# Nanobody substitutions against a C-type lysozyme inhibitor domain-containing protein

The surface covered by the binder, a 122-residue nanobody, lay across several strands of a C-type lysozyme inhibitor domain-containing protein. These strands exposed mostly nonpolar side chains, and the flanking loops carried aspartates. Every structure and outcome here was computed, and none was measured.

Target sequence: MKNCFLVLTLAATLFTACSKPENNNTENAESSLEQEAQILKCENGSTLTAIYFADGDMVAVKIKKDQEKEEKLSARGTNQNGDPFFGNSTYTWELLEDGKAGRLTHKDGSDCIYR

Starting binder: DVQLVESGGGLVQPGGSLRLSCAASGRPISEYLMGWFRQAPGKEREFIGAIMHSEISFYYALSEKGRFTISRDNSKNTLYLQMNSLRPEDTAVYYCAASSSFSLSEESYDYWGQGTLVTVSS

Structure prediction before any mutation:
Amino acid sequence: MKNCFLVLTLAATLFTACSKPENNNTENAESSLEQEAQILKCENGSTLTAIYFADGDMVAVKIKKDQEKEEKLSARGTNQNGDPFFGNSTYTWELLEDGKAGRLTHKDGSDCIYR
Amino acid sequence: DVQLVESGGGLVQPGGSLRLSCAASGRPISEYLMGWFRQAPGKEREFIGAIMHSEISFYYALSEKGRFTISRDNSKNTLYLQMNSLRPEDTAVYYCAASSSFSLSEESYDYWGQGTLVTVSS
């Protein structure tokens, strides 16, 4: 009895490779739609991590400020200066310096430029 | 409105390289999510990839990784597609396109070039 089926069920393929995996391991082969994390700093000592990705058909960014909860911001177009920006109910993220920096603005009006 | 004109297509041997250009006018390409598409004979148009800034690019066809590179030069208002290690199945009309909505879906690209033909043949 050579049951290749049992070997497959024990292998990494059962580990979601063949069945629409939610694990990012097989997504690495297809996920050129998510970028590496960009780590940026504000002059006040705050740190921001930004990861751009395709949220369905829309460009989005996941941001994590310091130890705060990660937030998803959706692309909202460009301003008069041609700067792309992203937003949700809490934050606006405006790209600067051709994506090497950005301005994070909180709904309370406070902001910082992260580099 | 932005106007787009592709160039650089032609006949190339398998294993060869080609750089396509997409010259833009009317508006700066920095204001758009810029994309490349292709349509092979008898096939649906397919997304190759897009770029928003020099640091932010997206590629769809992973089997083509390392072969195709999207770049842009904002000072020349020009988008590029560098294609290496070309194969006969890369034969297609190549299009550049611009999206003001920053959606990757083909339907969200508002402005299109006329296309440039790439033929990969021995």

At the start, the binder's CDR2 loop spread over target Tyr52, Pro84, Phe86 and Leu95 and reached Asp98 and Lys100. CDR3 ran alongside target Asp57 and Val59, while CDR1 touched target Gly82 and Val59. Each step was built on the working design, meaning the best binder so far, and compared with it.

## CDR2 and the nonpolar strands

Step 1 changed binder Ser54 to Trp and Phe102 to Met. The serine had hydrogen-bonded to target Asp98, and the phenylalanine had covered target Ala75, Gly77, Thr78 and Pro84, with a backbone bond to Val59. Taken together, the substitutions appeared binding-neutral in the prediction and were not kept. In a shifted pose, the tryptophan spread from target Tyr52 and Phe86 to Asp98, while the methionine kept the backbone bond. Binder Met52 lost target Pro84 and Phe86, so the new packing may merely have replaced the old.

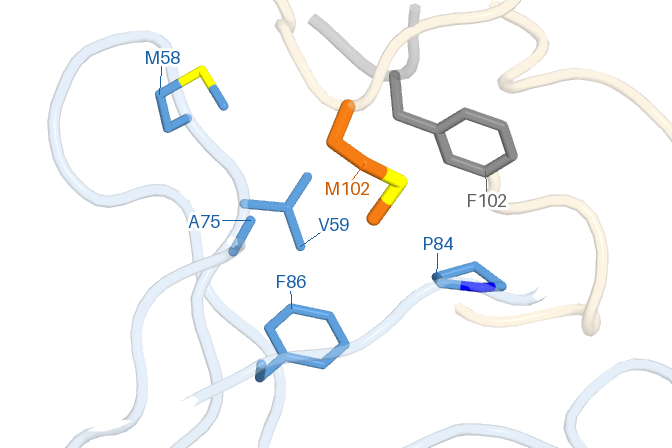
Binder Phe102 to Met, with the old side chain gray, the new one orange, and target Met58, Val59, Ala75, Pro84 and Phe86 blue. These views use one predicted model apiece and draw its polar contacts as dashes; the discussion ignores those that don't recur across predictions.

Step 2 changed binder Ile56, which had rested against target Gln35 and Tyr52, to Thr. As a result, predicted affinity was lost, and isoleucine stayed. The variant could not be placed reliably, but a smaller, more polar side chain probably covered the tyrosine ring less well.

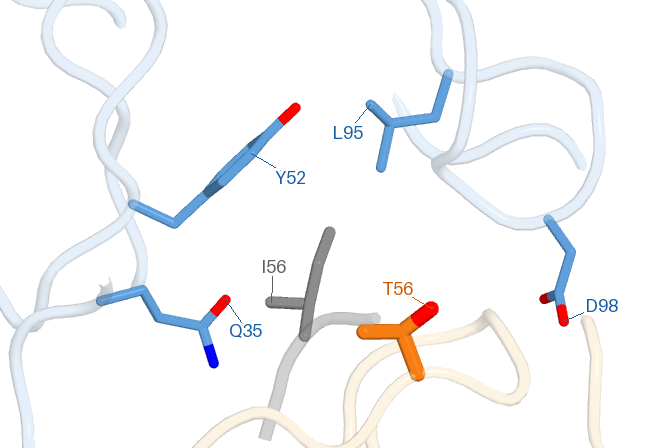
Binder Ile56 to Thr, overlaid on the earlier pose near target Gln35, Tyr52, Leu95 and Asp98.

Step 3 changed binder Ser57, whose backbone had bonded to target Gln35, to His. Computed affinity stood about level with that of the working design, which was retained. The histidine met target Tyr52 and bonded to the Gly99 backbone, but binder His53 lost its Leu95 contact and its bond to Asp98 on the target, suggesting an even trade.

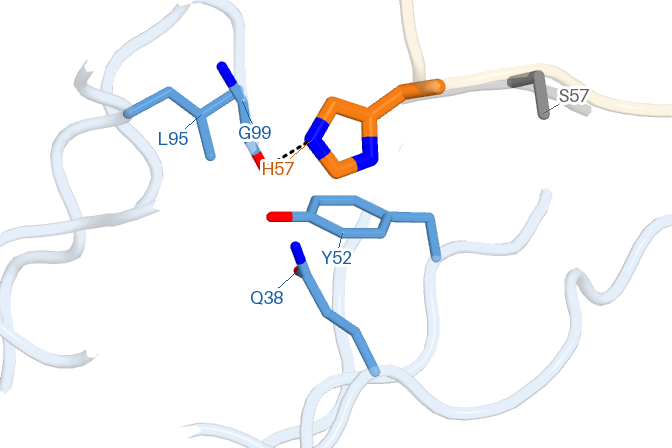
Binder Ser57 to His among target Gln38, Tyr52, Leu95 and Gly99.

Step 4 changed binder Tyr59, which had only grazed target Ser32 and Leu33, to Asn. For this substitution, the model expected binding to hold, and it was not adopted. The pose shifted, and the asparagine found no lasting partner. The tyrosine had probably contributed little.

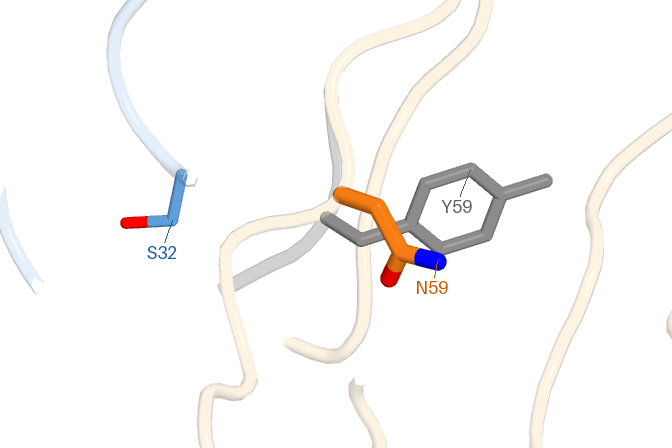
Binder Tyr59 to Asn beside target Ser32.

## The Asp57 loop and the interface rim

Step 5 changed binder Ser103, which had bonded to the backbone of target Asp57, to Arg. The predicted consequence was better binding, and the variant became the working design. The arginine lay against target Asp57 and Met58 and formed a salt bridge with the aspartate. As the pose adjusted, binder Leu104 gained packing on that aspartate and binder Ser105 a hydrogen bond to it. A long, positive side chain seemed well suited to this acidic loop.

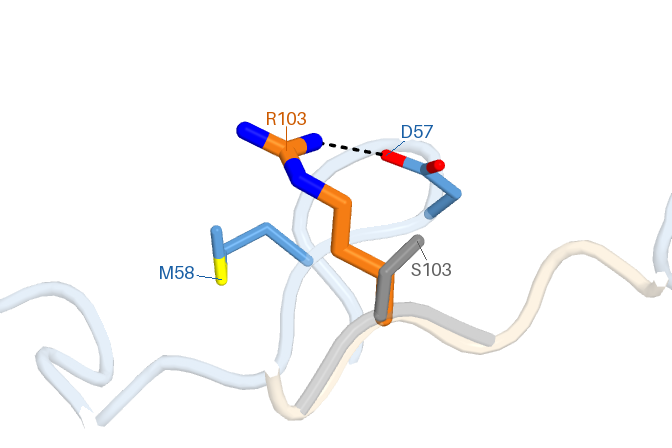
Binder Ser103 to Arg with target Asp57 and Met58.

Step 6 changed binder Ser100, in faint contact with target Gly77, to Asn. The model said this left the interface about as strong as before, and serine was retained. The asparagine made no consistent contact, presumably lying too far out to matter.

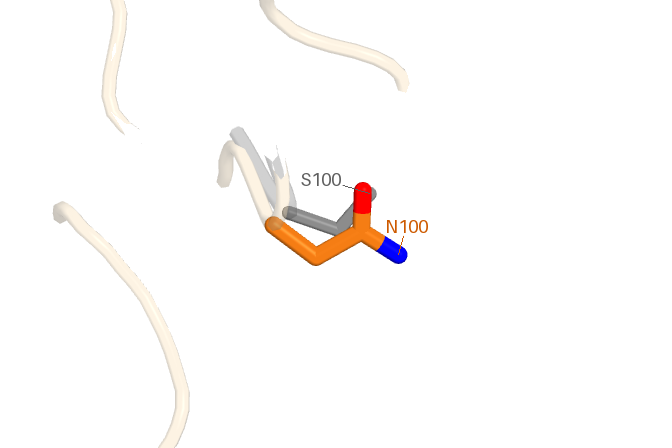
Binder Ser100 to Asn, with no target residue near enough to draw.

Step 7 changed binder Glu55 to Gln and Phe58 to Val. The glutamate had formed a salt bridge with target Lys100, and the phenylalanine had touched target Leu33, Phe53 and Val59. As a pair, the substitutions appeared neutral for predicted binding and were set aside. The glutamine only brushed target Asp98, and the valine's backbone bonded to target Gln35. Binder Tyr59 moved onto target Val59, perhaps offsetting some lost packing.

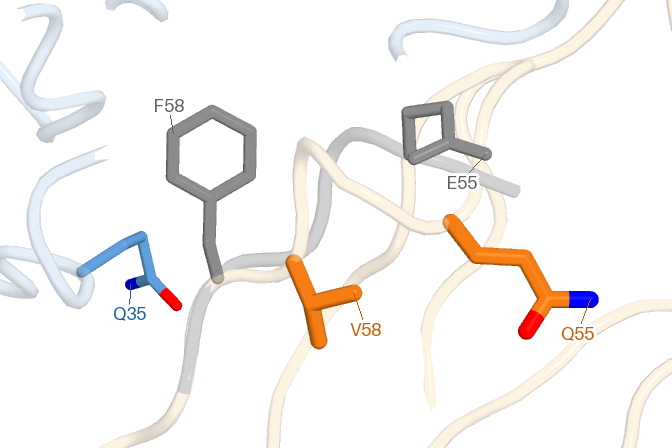
Binder Glu55 to Gln and Phe58 to Val, with target Gln35.

Step 8 changed binder Leu104 to Arg. The leucine had leaned on target Asp57 and Val59 and shared a backbone bond with the aspartate. Modelled affinity was lost as a result, so leucine stayed. The arginine kept that bond and added others to target Gly56 and Asp57, but the packing disappeared. Nonpolar contact apparently mattered more here than extra hydrogen bonds, even beside an acidic residue.

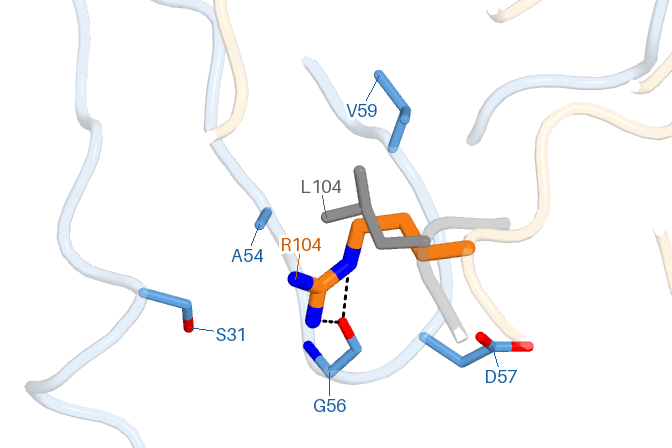
Binder Leu104 to Arg among target Ser31, Ala54, Gly56, Asp57 and Val59.

Step 9 changed binder Ser30, which had skimmed target Gly82 and Pro84, to Tyr. Predicted affinity stood roughly level with that of the working design, and the substitution was dropped. The ring settled against target Gly82, a contact probably too peripheral to add much.

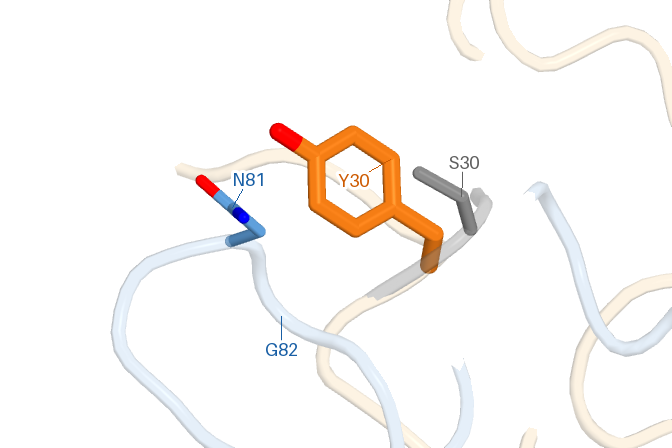
Binder Ser30 to Tyr next to target Asn81 and Gly82.

Step 10 changed binder Ser30 to Asp and Ser105 to Tyr. The first serine had lightly touched target Gly82 and Pro84, and the second had sat against target Asp57 and bonded to it. For this pair, the model expected binding to fall, and both serines remained. No dependable pose emerged. Replacing a small hydrogen-bonding partner with a bulky ring may have hurt, but neither substitution was tested alone.

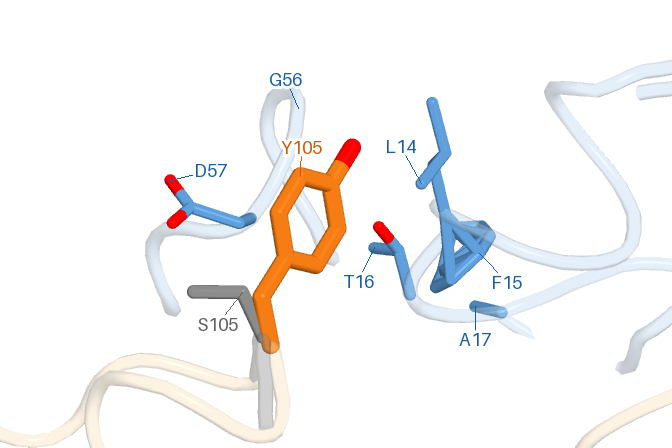
Binder Ser105 to Tyr, overlaid on the earlier pose near target Leu14 through Ala17, Gly56 and Asp57.

Step 11 changed binder Ser108, which had scarcely reached target Asp57, to Asn. Here the prediction was that binding held, and the working design was unchanged. The asparagine formed a hydrogen bond to the aspartate, possibly worth little more than the bonds to water it would replace.

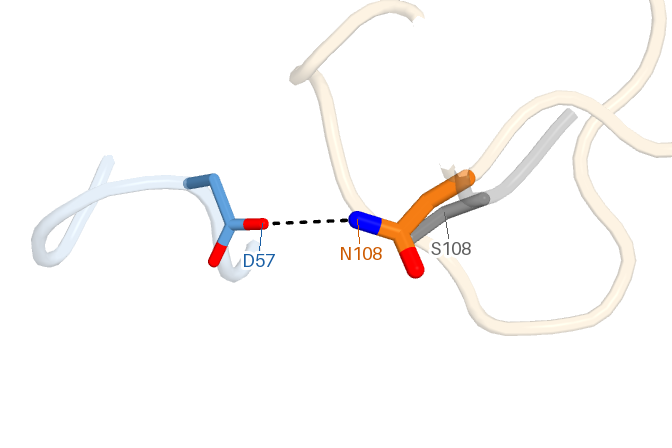
Binder Ser108 to Asn beside target Asp57.

## CDR2 and CDR3 across the central patch

Step 12 changed binder Met52, which had lain over target Val59, Pro84 and Phe86, to Leu. The model said this strengthened the interface, and it was carried forward. The leucine kept target Phe86 and reached Tyr52 and Leu95. Binder His53 now bonded to the backbone of target Asp98, and binder Ile56 gained contact with target Gln35. A branched, less flexible side chain may have fitted this nonpolar patch better.

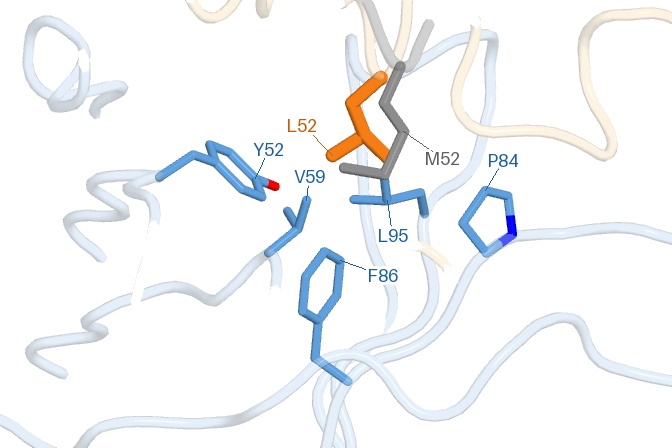
Binder Met52 to Leu among target Tyr52, Val59, Pro84, Phe86 and Leu95.

Step 13 changed binder Arg103, which had touched target Met58 and formed the salt bridge with Asp57, to His. Taken on its own, this appeared binding-neutral in the model, and arginine stayed. The histidine touched both residues without a salt bridge. This suggested that arginine's advantage over serine owed much to covering the loop and did not depend on charge alone.

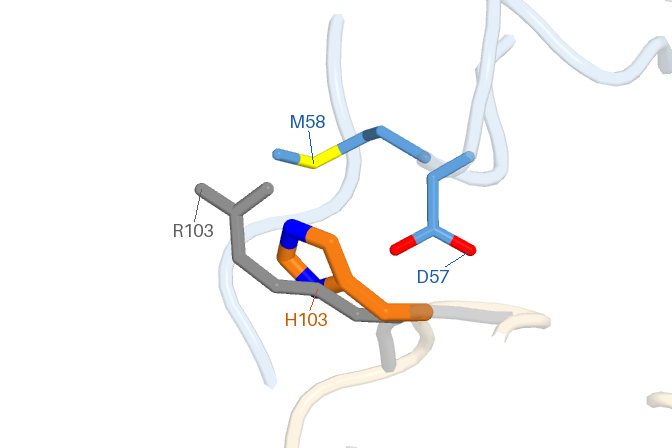
Binder Arg103 to His with target Asp57 and Met58.

Step 14 changed binder Leu52 to Ser and Ile56 to Gln. The leucine had contacted target Tyr52, Phe86 and Leu95, and the isoleucine target Gln35 and Tyr52. As a result, a great deal of predicted affinity was lost, and the pair was discarded. The pose was too uncertain to interpret. Polar groups probably suited the nonpolar patch poorly, as in step 2, although the share of each substitution was unknown.

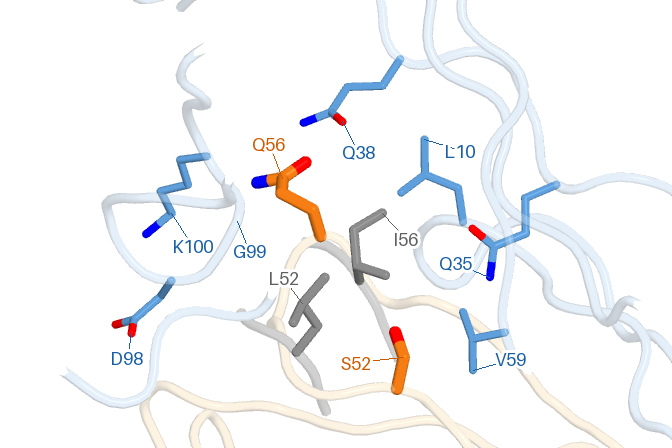
Binder Leu52 to Ser and Ile56 to Gln, with target residues including Gln35, Val59, Asp98 and Lys100.

Step 15 changed binder Phe102 to His. The phenylalanine had covered target Ala75, Gly77, Thr78 and Pro84 and made a backbone bond to Val59. Computed affinity stood below that of the working design, which was kept. The histidine bonded to the backbone of target Gly77 and still touched Thr78 and Pro84, but lost Ala75 and the Val59 bond. Its polar ring was probably a poorer match for this largely nonpolar surface.

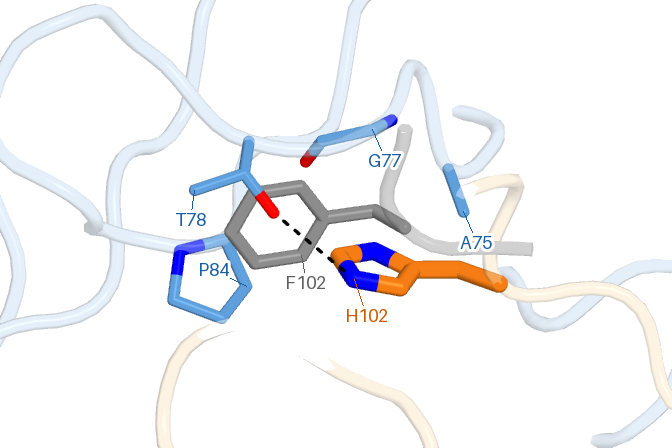
Binder Phe102 to His against target Ala75, Gly77, Thr78 and Pro84.

Step 16 changed binder His53 to Phe. The histidine had touched target Leu95, Asp98 and Gly99 and bonded to the Asp98 backbone. The model expected binding to hold, and the substitution was not taken up. The phenylalanine met the same residues without the hydrogen bond, which implied that the bond was dispensable.

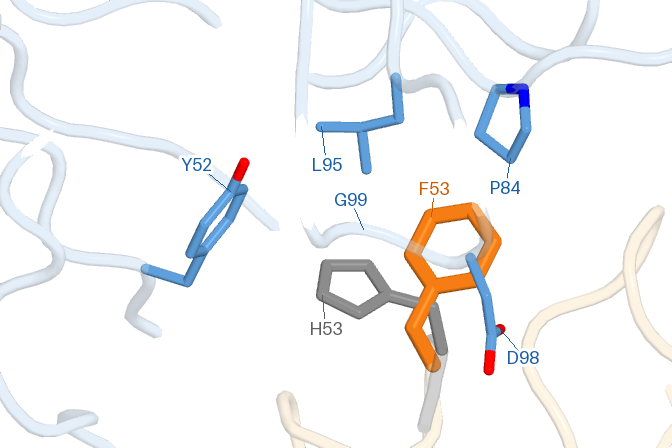
Binder His53 to Phe among target Tyr52, Pro84, Leu95, Asp98 and Gly99.

Step 17 changed binder His53 to Thr and Phe102 to Leu. The histidine had again sat at target Leu95, Asp98 and Gly99, and the phenylalanine at target Val59, Ala75, Gly77, Thr78 and Pro84. The predicted consequence was improved binding, and both substitutions were kept. The threonine touched target Asp98 and Gly99 and preserved the bond to the Asp98 backbone. The leucine touched target Ala75 and Gly77 without the Val59 bond, so losing that bond was unlikely to explain step 15 by itself. In the shifted pose, binder Leu52 exchanged target Tyr52 and Leu95 for Pro84, and binder Glu55 settled against target Gly99 and Lys100. Smaller side chains may have let the loops reseat, but the contacts did not clearly explain the gain, and neither substitution could be credited alone.

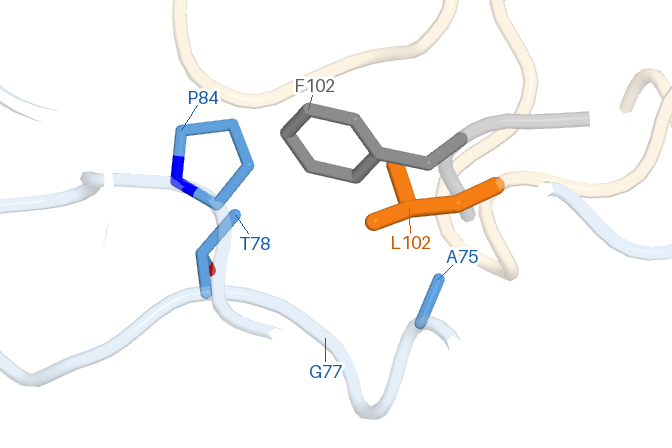
Binder Phe102 to Leu with target Ala75, Gly77, Thr78 and Pro84.

## The whole interface

The best design carried Met52 to Leu, His53 to Thr, Phe102 to Leu and Ser103 to Arg. Its predicted binding was far better than that of the start, and its interface was modelled with moderate confidence.

Final binder: DVQLVESGGGLVQPGGSLRLSCAASGRPISEYLMGWFRQAPGKEREFIGAILTSEISFYYALSEKGRFTISRDNSKNTLYLQMNSLRPEDTAVYYCAASSSLRLSEESYDYWGQGTLVTVSS

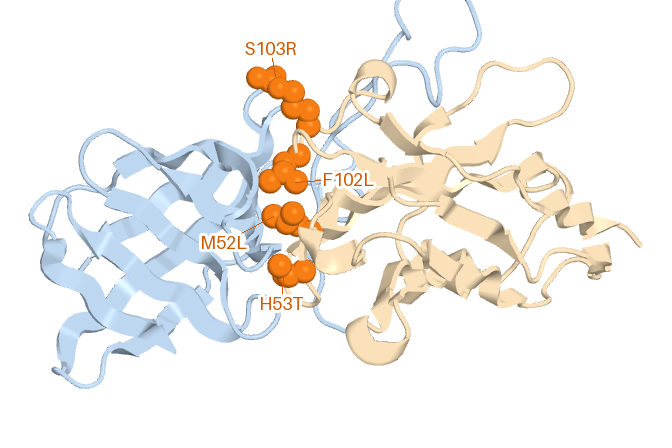
The final complex, with the target pale blue, the binder pale orange and side chains that differ from the start as orange spheres.

The predictions favored nonpolar binder side chains over the target's strands: leucine at 52 against target Pro84 and Phe86, isoleucine at 56 against target Tyr52, and leucine at 104 against target Ala54 and Val59. Binder position 102 also suited a nonpolar residue, with leucine doing best in the company of threonine at 53.

At the acidic loops, the predictions favored arginine or histidine at binder position 103, covering target Asp57 and Met58. In the final model, binder Ser105 also bonded to target Asp57, while binder Thr53, Ser54, Arg72 and Asn74 made polar contacts with target Asp98. Single substitutions at binder positions 30, 57, 59, 100 and 108 made little predicted difference. The changes to avoid were polar or charged replacements at binder positions 56, 102 and 104, serine at 52 combined with glutamine at 56, and aspartate at 30 combined with tyrosine at 105.